User: The target is hydrogenase maturation factor HypA from Mycolicibacterium parafortuitum.

Target sequence: MHEMAITLSVVDAVCEHAAGRRVHEVRLEVGALCAVVPDSMQFCFELATEGTAAAGARLDIDVRPGTGHCRTCGDDFVLADLILLCRCGSADIEVTAGRDILIRSMEVS

Starting nanobody: QVQLVESGGGLVQVGGSLRLSCVVSGSISTLFNVGWYRQAPGKRREMVADINILGSTNYAGSVKGRFTISRDNAKKTSYLQMNNVKPEDTGVYYCRLLLFGEYWGQGTQVTVSS

Modelled complex:
């Protein structure tokens, strides 16, 4: 399941950044086009953090919309799903946002 | 702290090849979102290629089919393989990492000559 692999990478990065401090909360931004199920990631996070500095930490997931740029007509638009089609009829679309997962912030003590 | 160092730039003949490297240092274990950008004199910095944490790649139309982005998490390194280079590929190539924010390298110059 790719949610577990992503979550393990997030937990590794969080624990490295915490540098020995205890982690209480992690705020993620998840691109809508990553096809990640937030509830699955929440479950994976609980499992992945056991025995780490982030055990018991809260995970806040903010799903960010995708955006595209049409190379044919130059229009910029929101991508609600993985159907890459401009209203002008072109499929020549550059995805400009919504493909990334990043750690926005975390709370430590 | 996270630092990005590009290398592999230089002079290359039209139609030739170059391989750029971006080594990421600091306290990270996984390259989340890595991208390559370029800037020609008098032009805006433009995306060339990126690869996300899932391994999905994205390319500018002008380089698709000629350039290949990859990464090696064990070496904390991203590569940009540039094949069949054109004069339009001349510029400073920058590595970008998106993790706890946006990190940029200092850039490496690529000059395509005929």
């Amino acid at each position: 399941m790719h949610e577990m692999a992503i979550t393990l990478s997030v937990v590794d990065a969080v624990c490295e950044h915490a540098a020995g401090r205890r982690v209480h909360e992690v705020r993620l931004e998840v691109g809508a086009l990553c096809a990640v199920v937030p509830d699955s990631m929440q479950f994976c996070f609980e499992l992945a953090t056991e025995g780490t500095a982030a055990a018991g930490a809260r995970l806040d997931i903010d799903v960010r919309p995708g955006t595209g740029h049409c190379r044919t007509c130059g229009d910029d638009f929101v991508l609600a799903d993985l159907i890459l089609l401009c209203r002008c009829g072109s499929a020549d679309i550059e995805v400009t946002a919504g493909r990334d997962i990043l750690i926005r912030s975390m709370e430590v003590s | 702290q996270v630092q990005l160092v590009e290398s592999g730039g230089g002079l290359v003949q039209v139609g030739g090849s170059l391989r750029l490297s971006c080594v990421v240092s600091g306290s990270i274990s996984t390259l989340f979102n890595v991208g390559w950008y370029r800037q020609a004199p008098g032009k805006r910095r433009e995306m060339v290629a990126d690869i996300n944490i899932l391994g999905s790649t994205n390319y500018a139309g002008s380089v698709k089919g000629r350039f290949t982005i990859s990464r090696d998490n064990a070496k904390k390194t991203s590569y940009l393989q540039m094949n069949n280079v054109k004069p339009e590929d001349t510029g400073v190539y920058y590595c970008r990492l998106l993790l706890f924010g946006e990190y940029w390298g200092q850039g490496t110059q690529v000059t395509v000559s005929s």

All structures and binding effects here are computed rather than measured.

With residues numbered sequentially along each chain, what do N58S and Y59P in the binder's CDR2 do together with F100L in CDR3?

Advisor: Predicted affinity decreases sharply, so the starting design stays as the baseline. Binder N58 hydrogen bonds to the backbone of target V95, which the shorter serine only grazes. Binder F100 lies against target A13, H17, I103 and M106, while leucine keeps just H17 and I103. Position 59 brushes target R71 either way. Both losses could matter, as could proline's backbone constraint, but their effects cannot be separated.

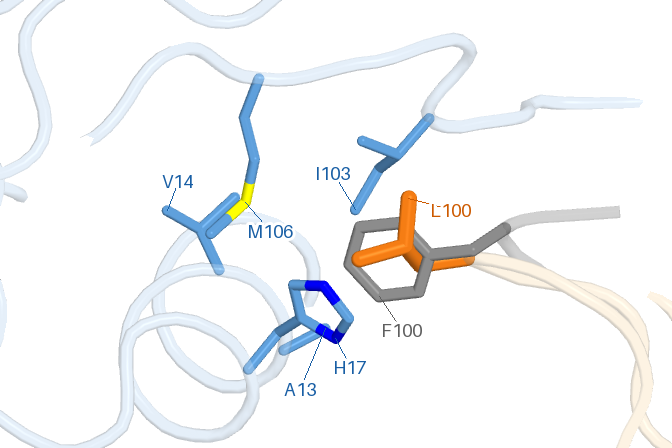
F100L beside target A13, H17, I103 and M106, with the old side chain gray, the new one orange and the target's residues blue. Dashes in these pictures mark polar contacts in a single prediction; only those that persist from model to model count as bonds in the text.

User: What about Y59F with the CDR3 swaps L99Y and F100P?

Advisor: This candidate is far less likely to bind, by the model. No reliable placement emerges, so its contacts are unknown. In the baseline, binder L99 forms a backbone-to-backbone hydrogen bond with target I103. A proline next door might distort that pairing, besides removing the F100 ring.

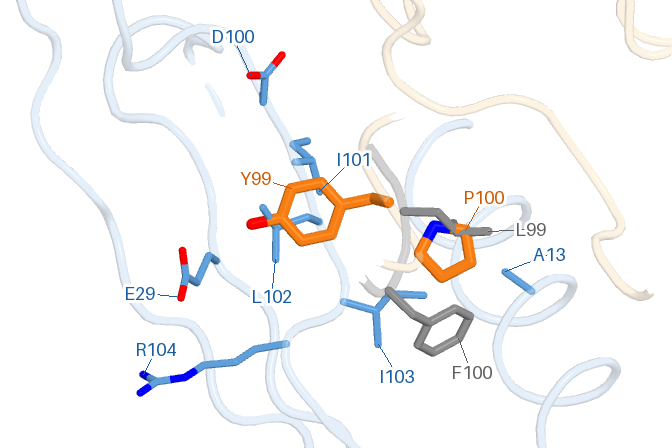
F100P and L99Y laid onto the baseline's pose, near target A13, L102 and I103.

User: And L99V alone?

Advisor: The predicted effect is positive, and V99 enters the baseline. The backbone hydrogen bond to target I103 is present before and after, so the contacts do not explain the gain. One possibility is that valine, branched at its beta carbon, favors the extended backbone suited to pairing with a target strand.

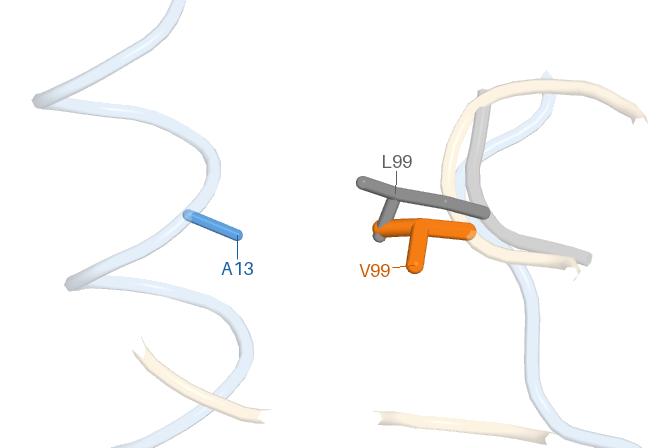
L99V with target A13.

User: How does a candidate with D50F and I53T in CDR2, plus F100I, compare?

Advisor: It is expected to reduce affinity greatly, and the model cannot settle on a bound arrangement. In the baseline, binder D50 makes a salt bridge with target R99, binder I53 rests on target I101, and binder F100 covers target A13, H17 and I103. Removing the charge while shrinking both hydrophobic side chains plausibly weakens several anchors at once.

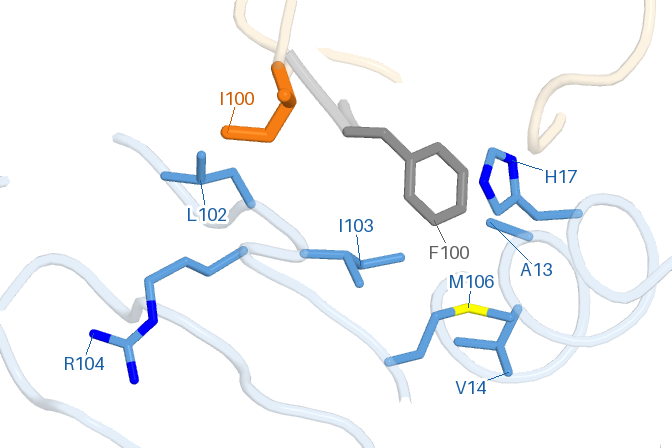
F100I placed on the baseline's pose, among target A13, H17, I103 and M106.

User: What happens with F32L in CDR1?

Advisor: Predicted affinity decreases, so F32 stays. Its ring spans S9, V10 and A13 on a target helix and I103 on a target strand. Leucine holds S9 and I103 but lets go of V10 and A13. Although contacts form elsewhere, the smaller side chain seems to fill this space less well.

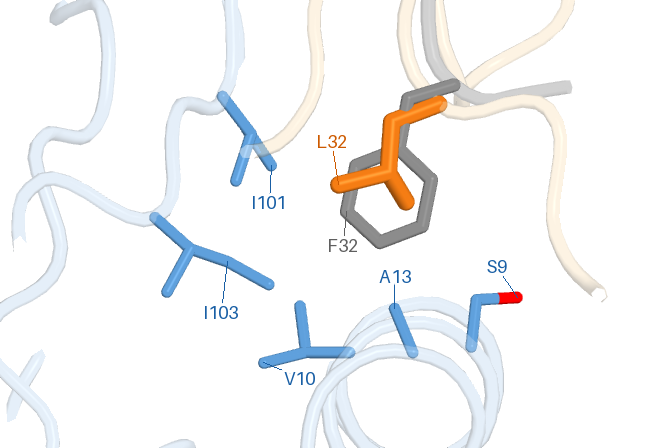
F32L against target S9, V10, A13 and I103.

User: And I53L in CDR2?

Advisor: This swap is expected to enhance affinity, and it joins V99 in the baseline. Isoleucine lies against target I101, whereas leucine also reaches I6 and S9 on the target helix. Binder N58 regains its hydrogen bond to the target V95 backbone too. The two side chains are the same size, so the benefit probably comes from branching farther out.

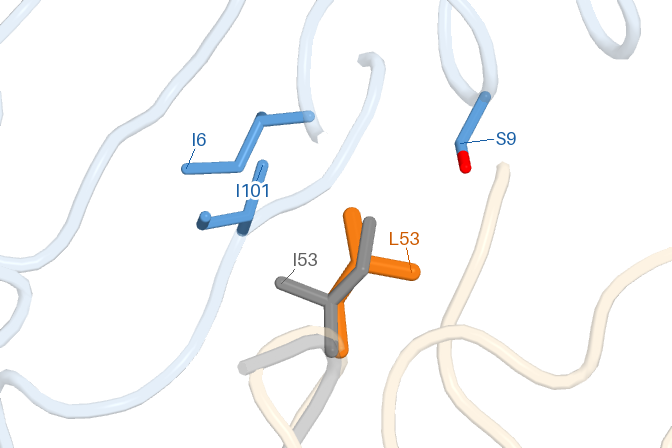
I53L with target I6, S9 and I101.

User: Suppose S27V in CDR1 is combined with D50E and F100L.

Advisor: The predicted effect is strongly negative. Binder V27 gains packing against target E16, and binder E50 keeps the salt bridge to target R99. However, binder S56 loses its hydrogen bonds to that arginine, binder L53 leaves target I101, and binder L100 falls short of target A13. The longer acid may displace CDR2, though no swap is tested alone here.

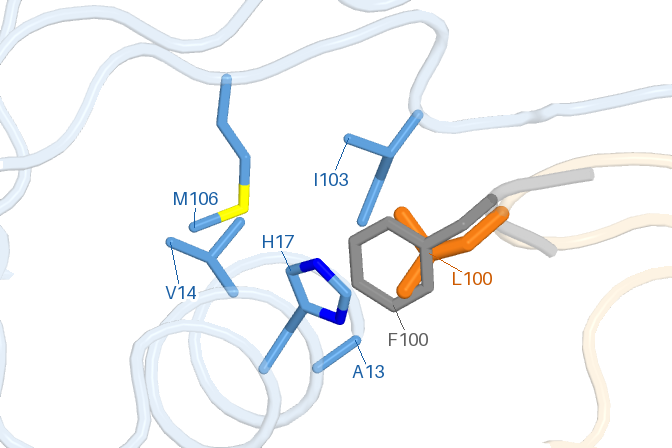
F100L near target A13, H17 and I103.

User: What does N52W do in CDR2?

Advisor: It makes the nanobody much less likely to bind, by the model. Binder N52 hydrogen bonds to the backbone of target R99. Tryptophan instead lies against target D100 and L102, and the binder shifts. Binder L53 and L54 gain backbone hydrogen bonds to target D100, but the binder's D50 salt bridge and N33 contacts disappear. The large ring apparently cannot fit the original arrangement.

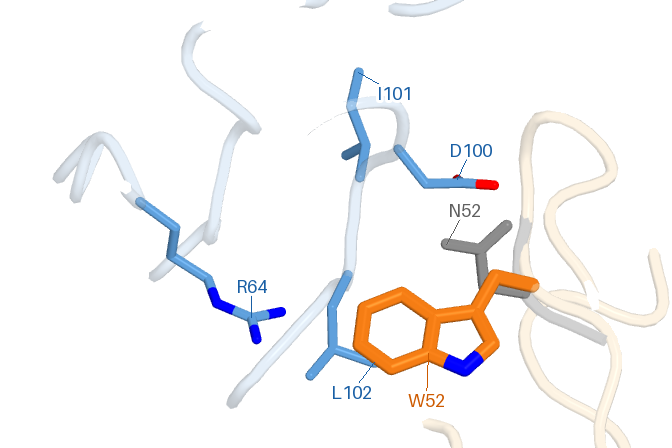
N52W with target D100, I101 and L102, the old binder laid onto the new pose.

User: How about L53R and L54F in CDR2 with L98G in CDR3?

Advisor: Predicted affinity falls steeply, with no dependable structure for the complex. Each of these binder leucines has a role in the baseline: L53 meets target I6, S9 and I101, L54 meets target H2, I6 and C34, and L98 meets target D100 and L102. A charge on a largely nonpolar patch, a bulkier neighbor and a deleted side chain could each contribute.

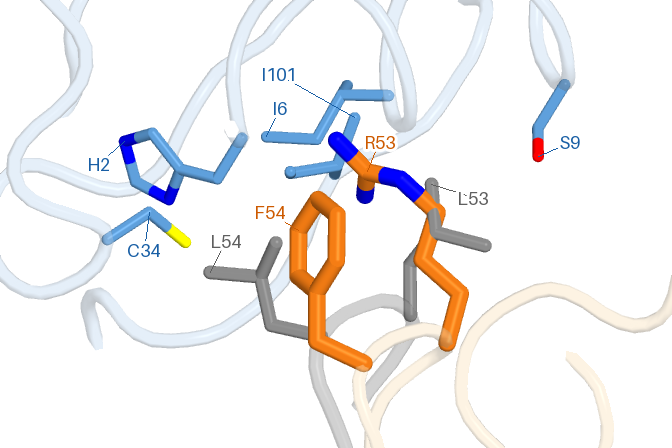
L53R and L54F overlaid on the baseline's pose, by target H2, I6, C34 and I101.

User: What of F32N and N33K in CDR1, together with N52Y?

Advisor: These swaps are expected to reduce affinity severely, and the candidate's position on the target is uncertain. They replace the ring between the target's helix and strand with a small polar group. They also remove the binder asparagines that hydrogen bond to the backbone of target I101 and R99. Any of these changes might be responsible.

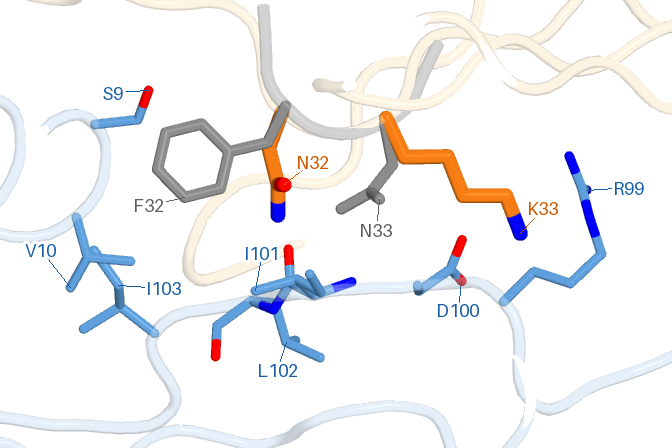
F32N and N33K set on the baseline's pose, near target S9, V10, D100 and I101.

User: And L98R by itself?

Advisor: Predicted affinity is essentially unchanged, so the baseline keeps L98. Leucine sits against target D100 and L102, while arginine keeps the L102 contact and forms a salt bridge with D100. The cost of stripping water from the charges may cancel their attraction.

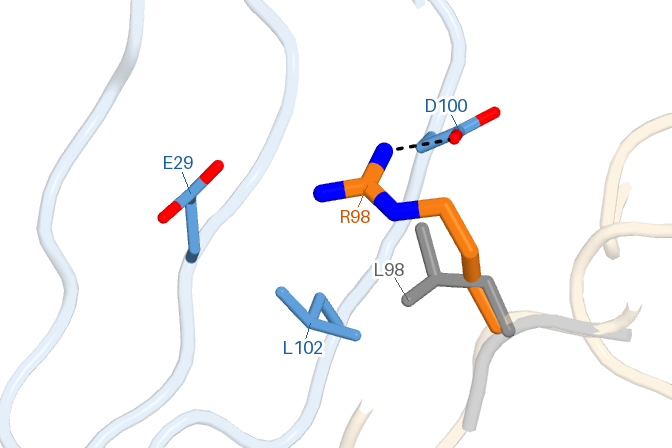
L98R with target E29, D100 and L102.

User: What about L98Y?

Advisor: Here the predicted effect is negative. Tyrosine retains target L102 but loses target D100, and binder N58 no longer rests against target R99. Leucine and arginine both engage D100, which suggests that the rigid ring is less able to serve both neighbors on this strand.

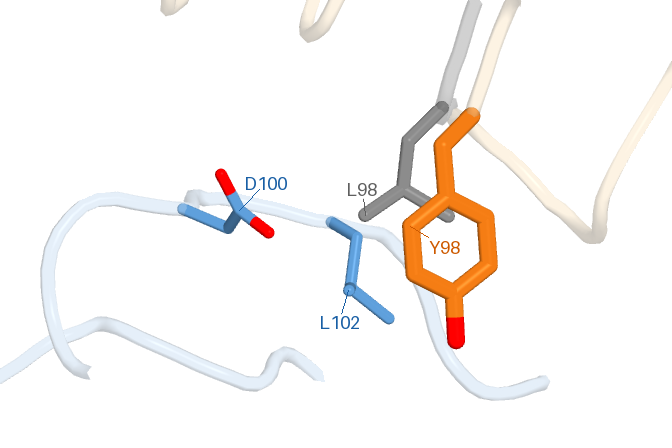
L98Y beside target D100 and L102.

User: How does L53M fare in CDR2?

Advisor: The candidate is less likely to bind, by the model, and L53 remains. Methionine touches the same target residues, I6, S9 and I101, so the local contacts offer no explanation. Elsewhere, binder F100 gains target M106 and binder N58 loses target R99. Holding the more flexible methionine still may carry a cost.

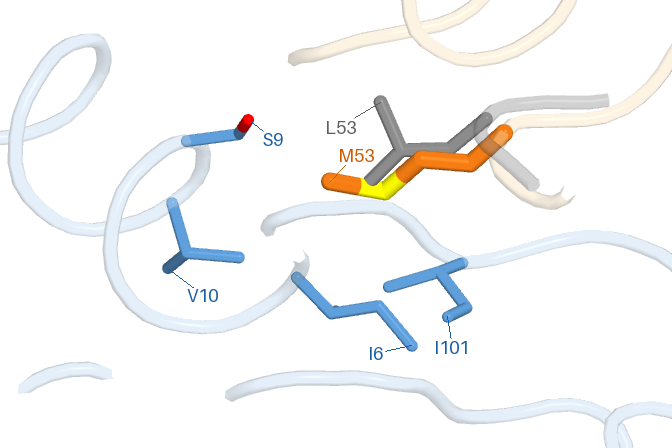
L53M against target I6, S9 and I101.

User: What if the swap is N58G?

Advisor: The predicted effect is about neutral, and the baseline retains N58. Glycine gives up the hydrogen bond to the target V95 backbone and only skims target R99. These contacts therefore seem to contribute little, which hints that the earlier candidate containing N58S suffers mainly from its other swaps.

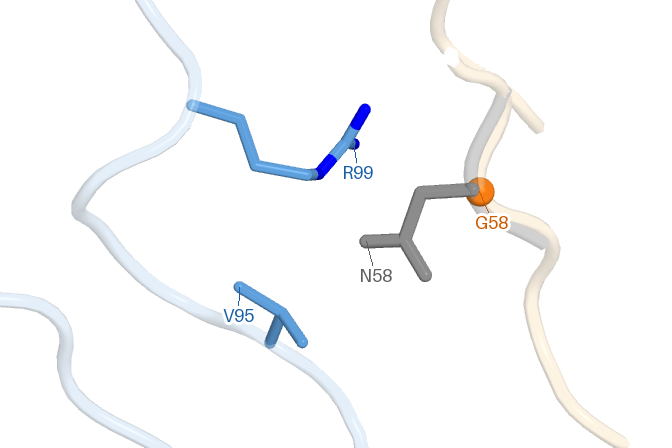
N58G with target V95 and R99.

User: And N33R in CDR1?

Advisor: Predicted affinity decreases a great deal. Arginine makes a salt bridge with target D100 but loses the asparagine's hydrogen bond to the target I101 backbone. Binder D50 also loses its salt bridge to target R99, binder S56 its backbone hydrogen bond to that residue, and binder N58 its bond to target V95. A positive charge so near the target's arginine may disrupt the network around it.

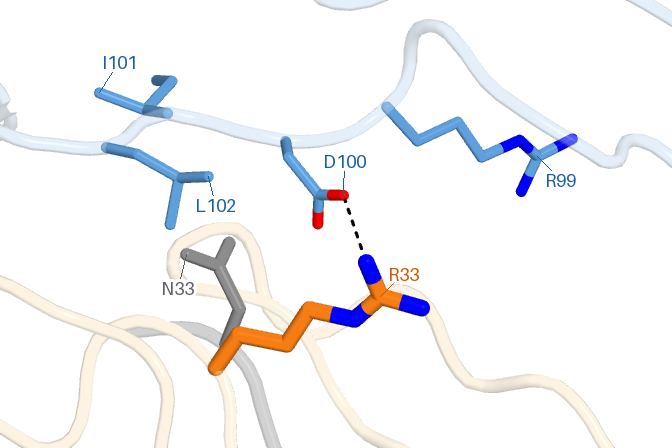
N33R among target R99, D100 and I101.

User: What comes of N33Y, L54P and V99I, one in each CDR?

Advisor: Predicted affinity increases, and all three swaps pass into the baseline. Binder Y33 gives up the hydrogen bond to target I101 but lies against target R99 as well as D100. Binder P54 keeps target H2 and I6 while losing C34, and binder I99, still beta-branched, preserves the backbone bond to target I103.

Around them, binder D50 and N52 close against target R99, and binder framework residue M47 meets target E94. Binder S56 and N58 each lose a hydrogen bond, and binder L98 leaves target L102. Closer packing around the arginine may outweigh those losses, but no single swap can take the credit.

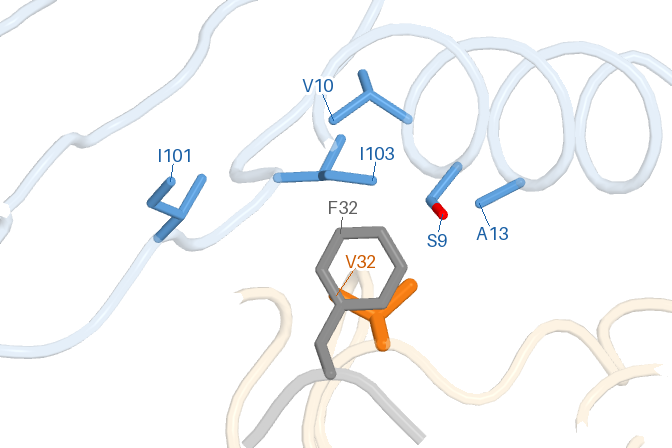
N33R is followed here by F32V, with target S9, V10, A13, I101 and I103.

User: Before those three swaps, on the baseline carrying only L53 and V99, what does F32V do?

Advisor: Its predicted effect is strongly negative. Valine only brushes target A13, I101 and I103, where phenylalanine sits firmly against S9, V10, A13 and I103. Binder I28 and T30 gain helix contacts, but binder V99 loses its backbone bond to target I103, as though the loops rearrange around a gap. F32 is kept, and the baseline from here is the one with Y33, P54 and I99.

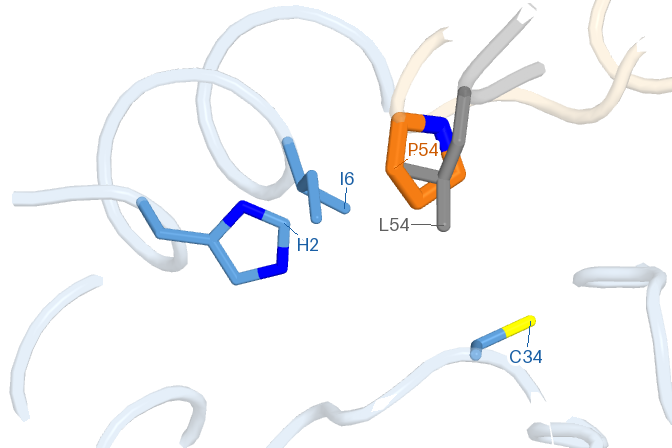
L54P with target H2, I6 and C34.

User: What does I28P do in CDR1?

Advisor: The candidate is about as likely to bind, by the model, so I28 stays. Isoleucine only grazes target E16, while proline settles against target A13. In exchange, binder S29 loses a hydrogen bond to target E16 and binder F100 loses target A13, so the changes appear to cancel.

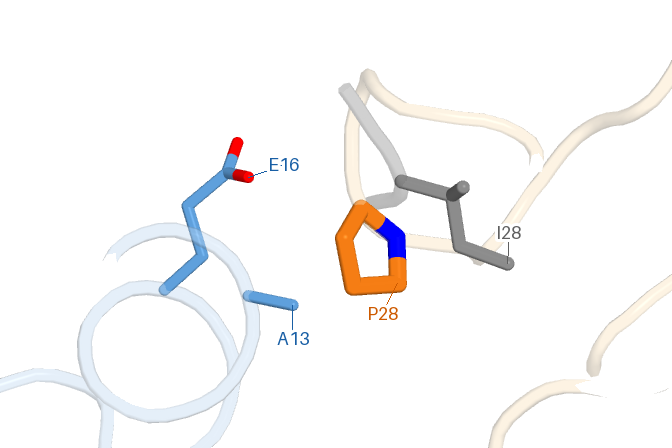
I28P near target A13 and E16.

User: And F32Y?

Advisor: It is expected to reduce affinity markedly. Tyrosine hydrogen bonds to the backbone of target S9 and still touches S9 and A13, but loses target V10 and I103. Binder I99 picks up packing against I103 without making up the difference. The hydroxyl probably draws the ring out of its nonpolar seat.

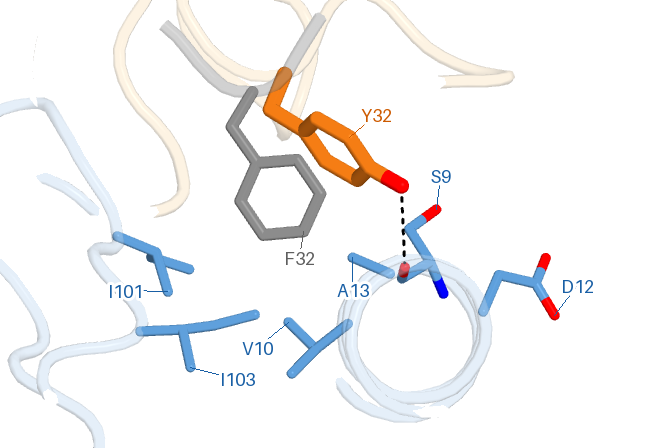
F32Y with target S9, V10, A13 and I103.

User: Which design is best overall, and what does this target want from a binder?

Advisor: The best carries N33Y, I53L, L54P and L99I, and its predicted affinity is far higher than the starting design's.

Final sequence: QVQLVESGGGLVQVGGSLRLSCVVSGSISTLFYVGWYRQAPGKRREMVADINLPGSTNYAGSVKGRFTISRDNAKKTSYLQMNNVKPEDTGVYYCRLLIFGEYWGQGTQVTVSS

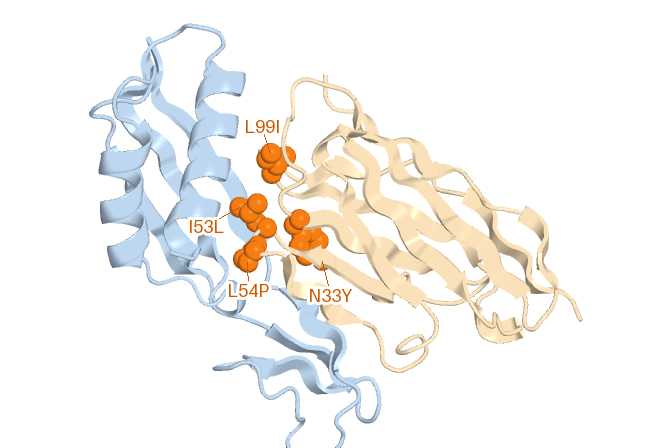
The final complex, target pale blue and binder pale orange, with side chains that differ from the start as orange spheres.

The predictions favor well-fitted hydrophobic side chains where the target's helix meets its strand. Binder position 32 prefers phenylalanine, over leucine, valine or tyrosine, against target S9, V10, A13 and I103. Binder position 53 prefers leucine to isoleucine or methionine against target I6, S9 and I101. Binder F100 appears worth keeping, although it is only replaced alongside other swaps. A beta-branched residue suits binder position 99, whose backbone pairs with target I103.

They also favor enclosing target R99 with the binder's D50 salt bridge, hydrogen bonds from N52 and the S56 backbone, and Y33 alongside. Binder positions 28 and 58 look more tolerant, and position 98 accepts leucine or arginine better than tyrosine. They disfavor a large ring at binder position 52, a positive charge at 33, and new polar contacts that come at the expense of the F32 packing or the network around target R99.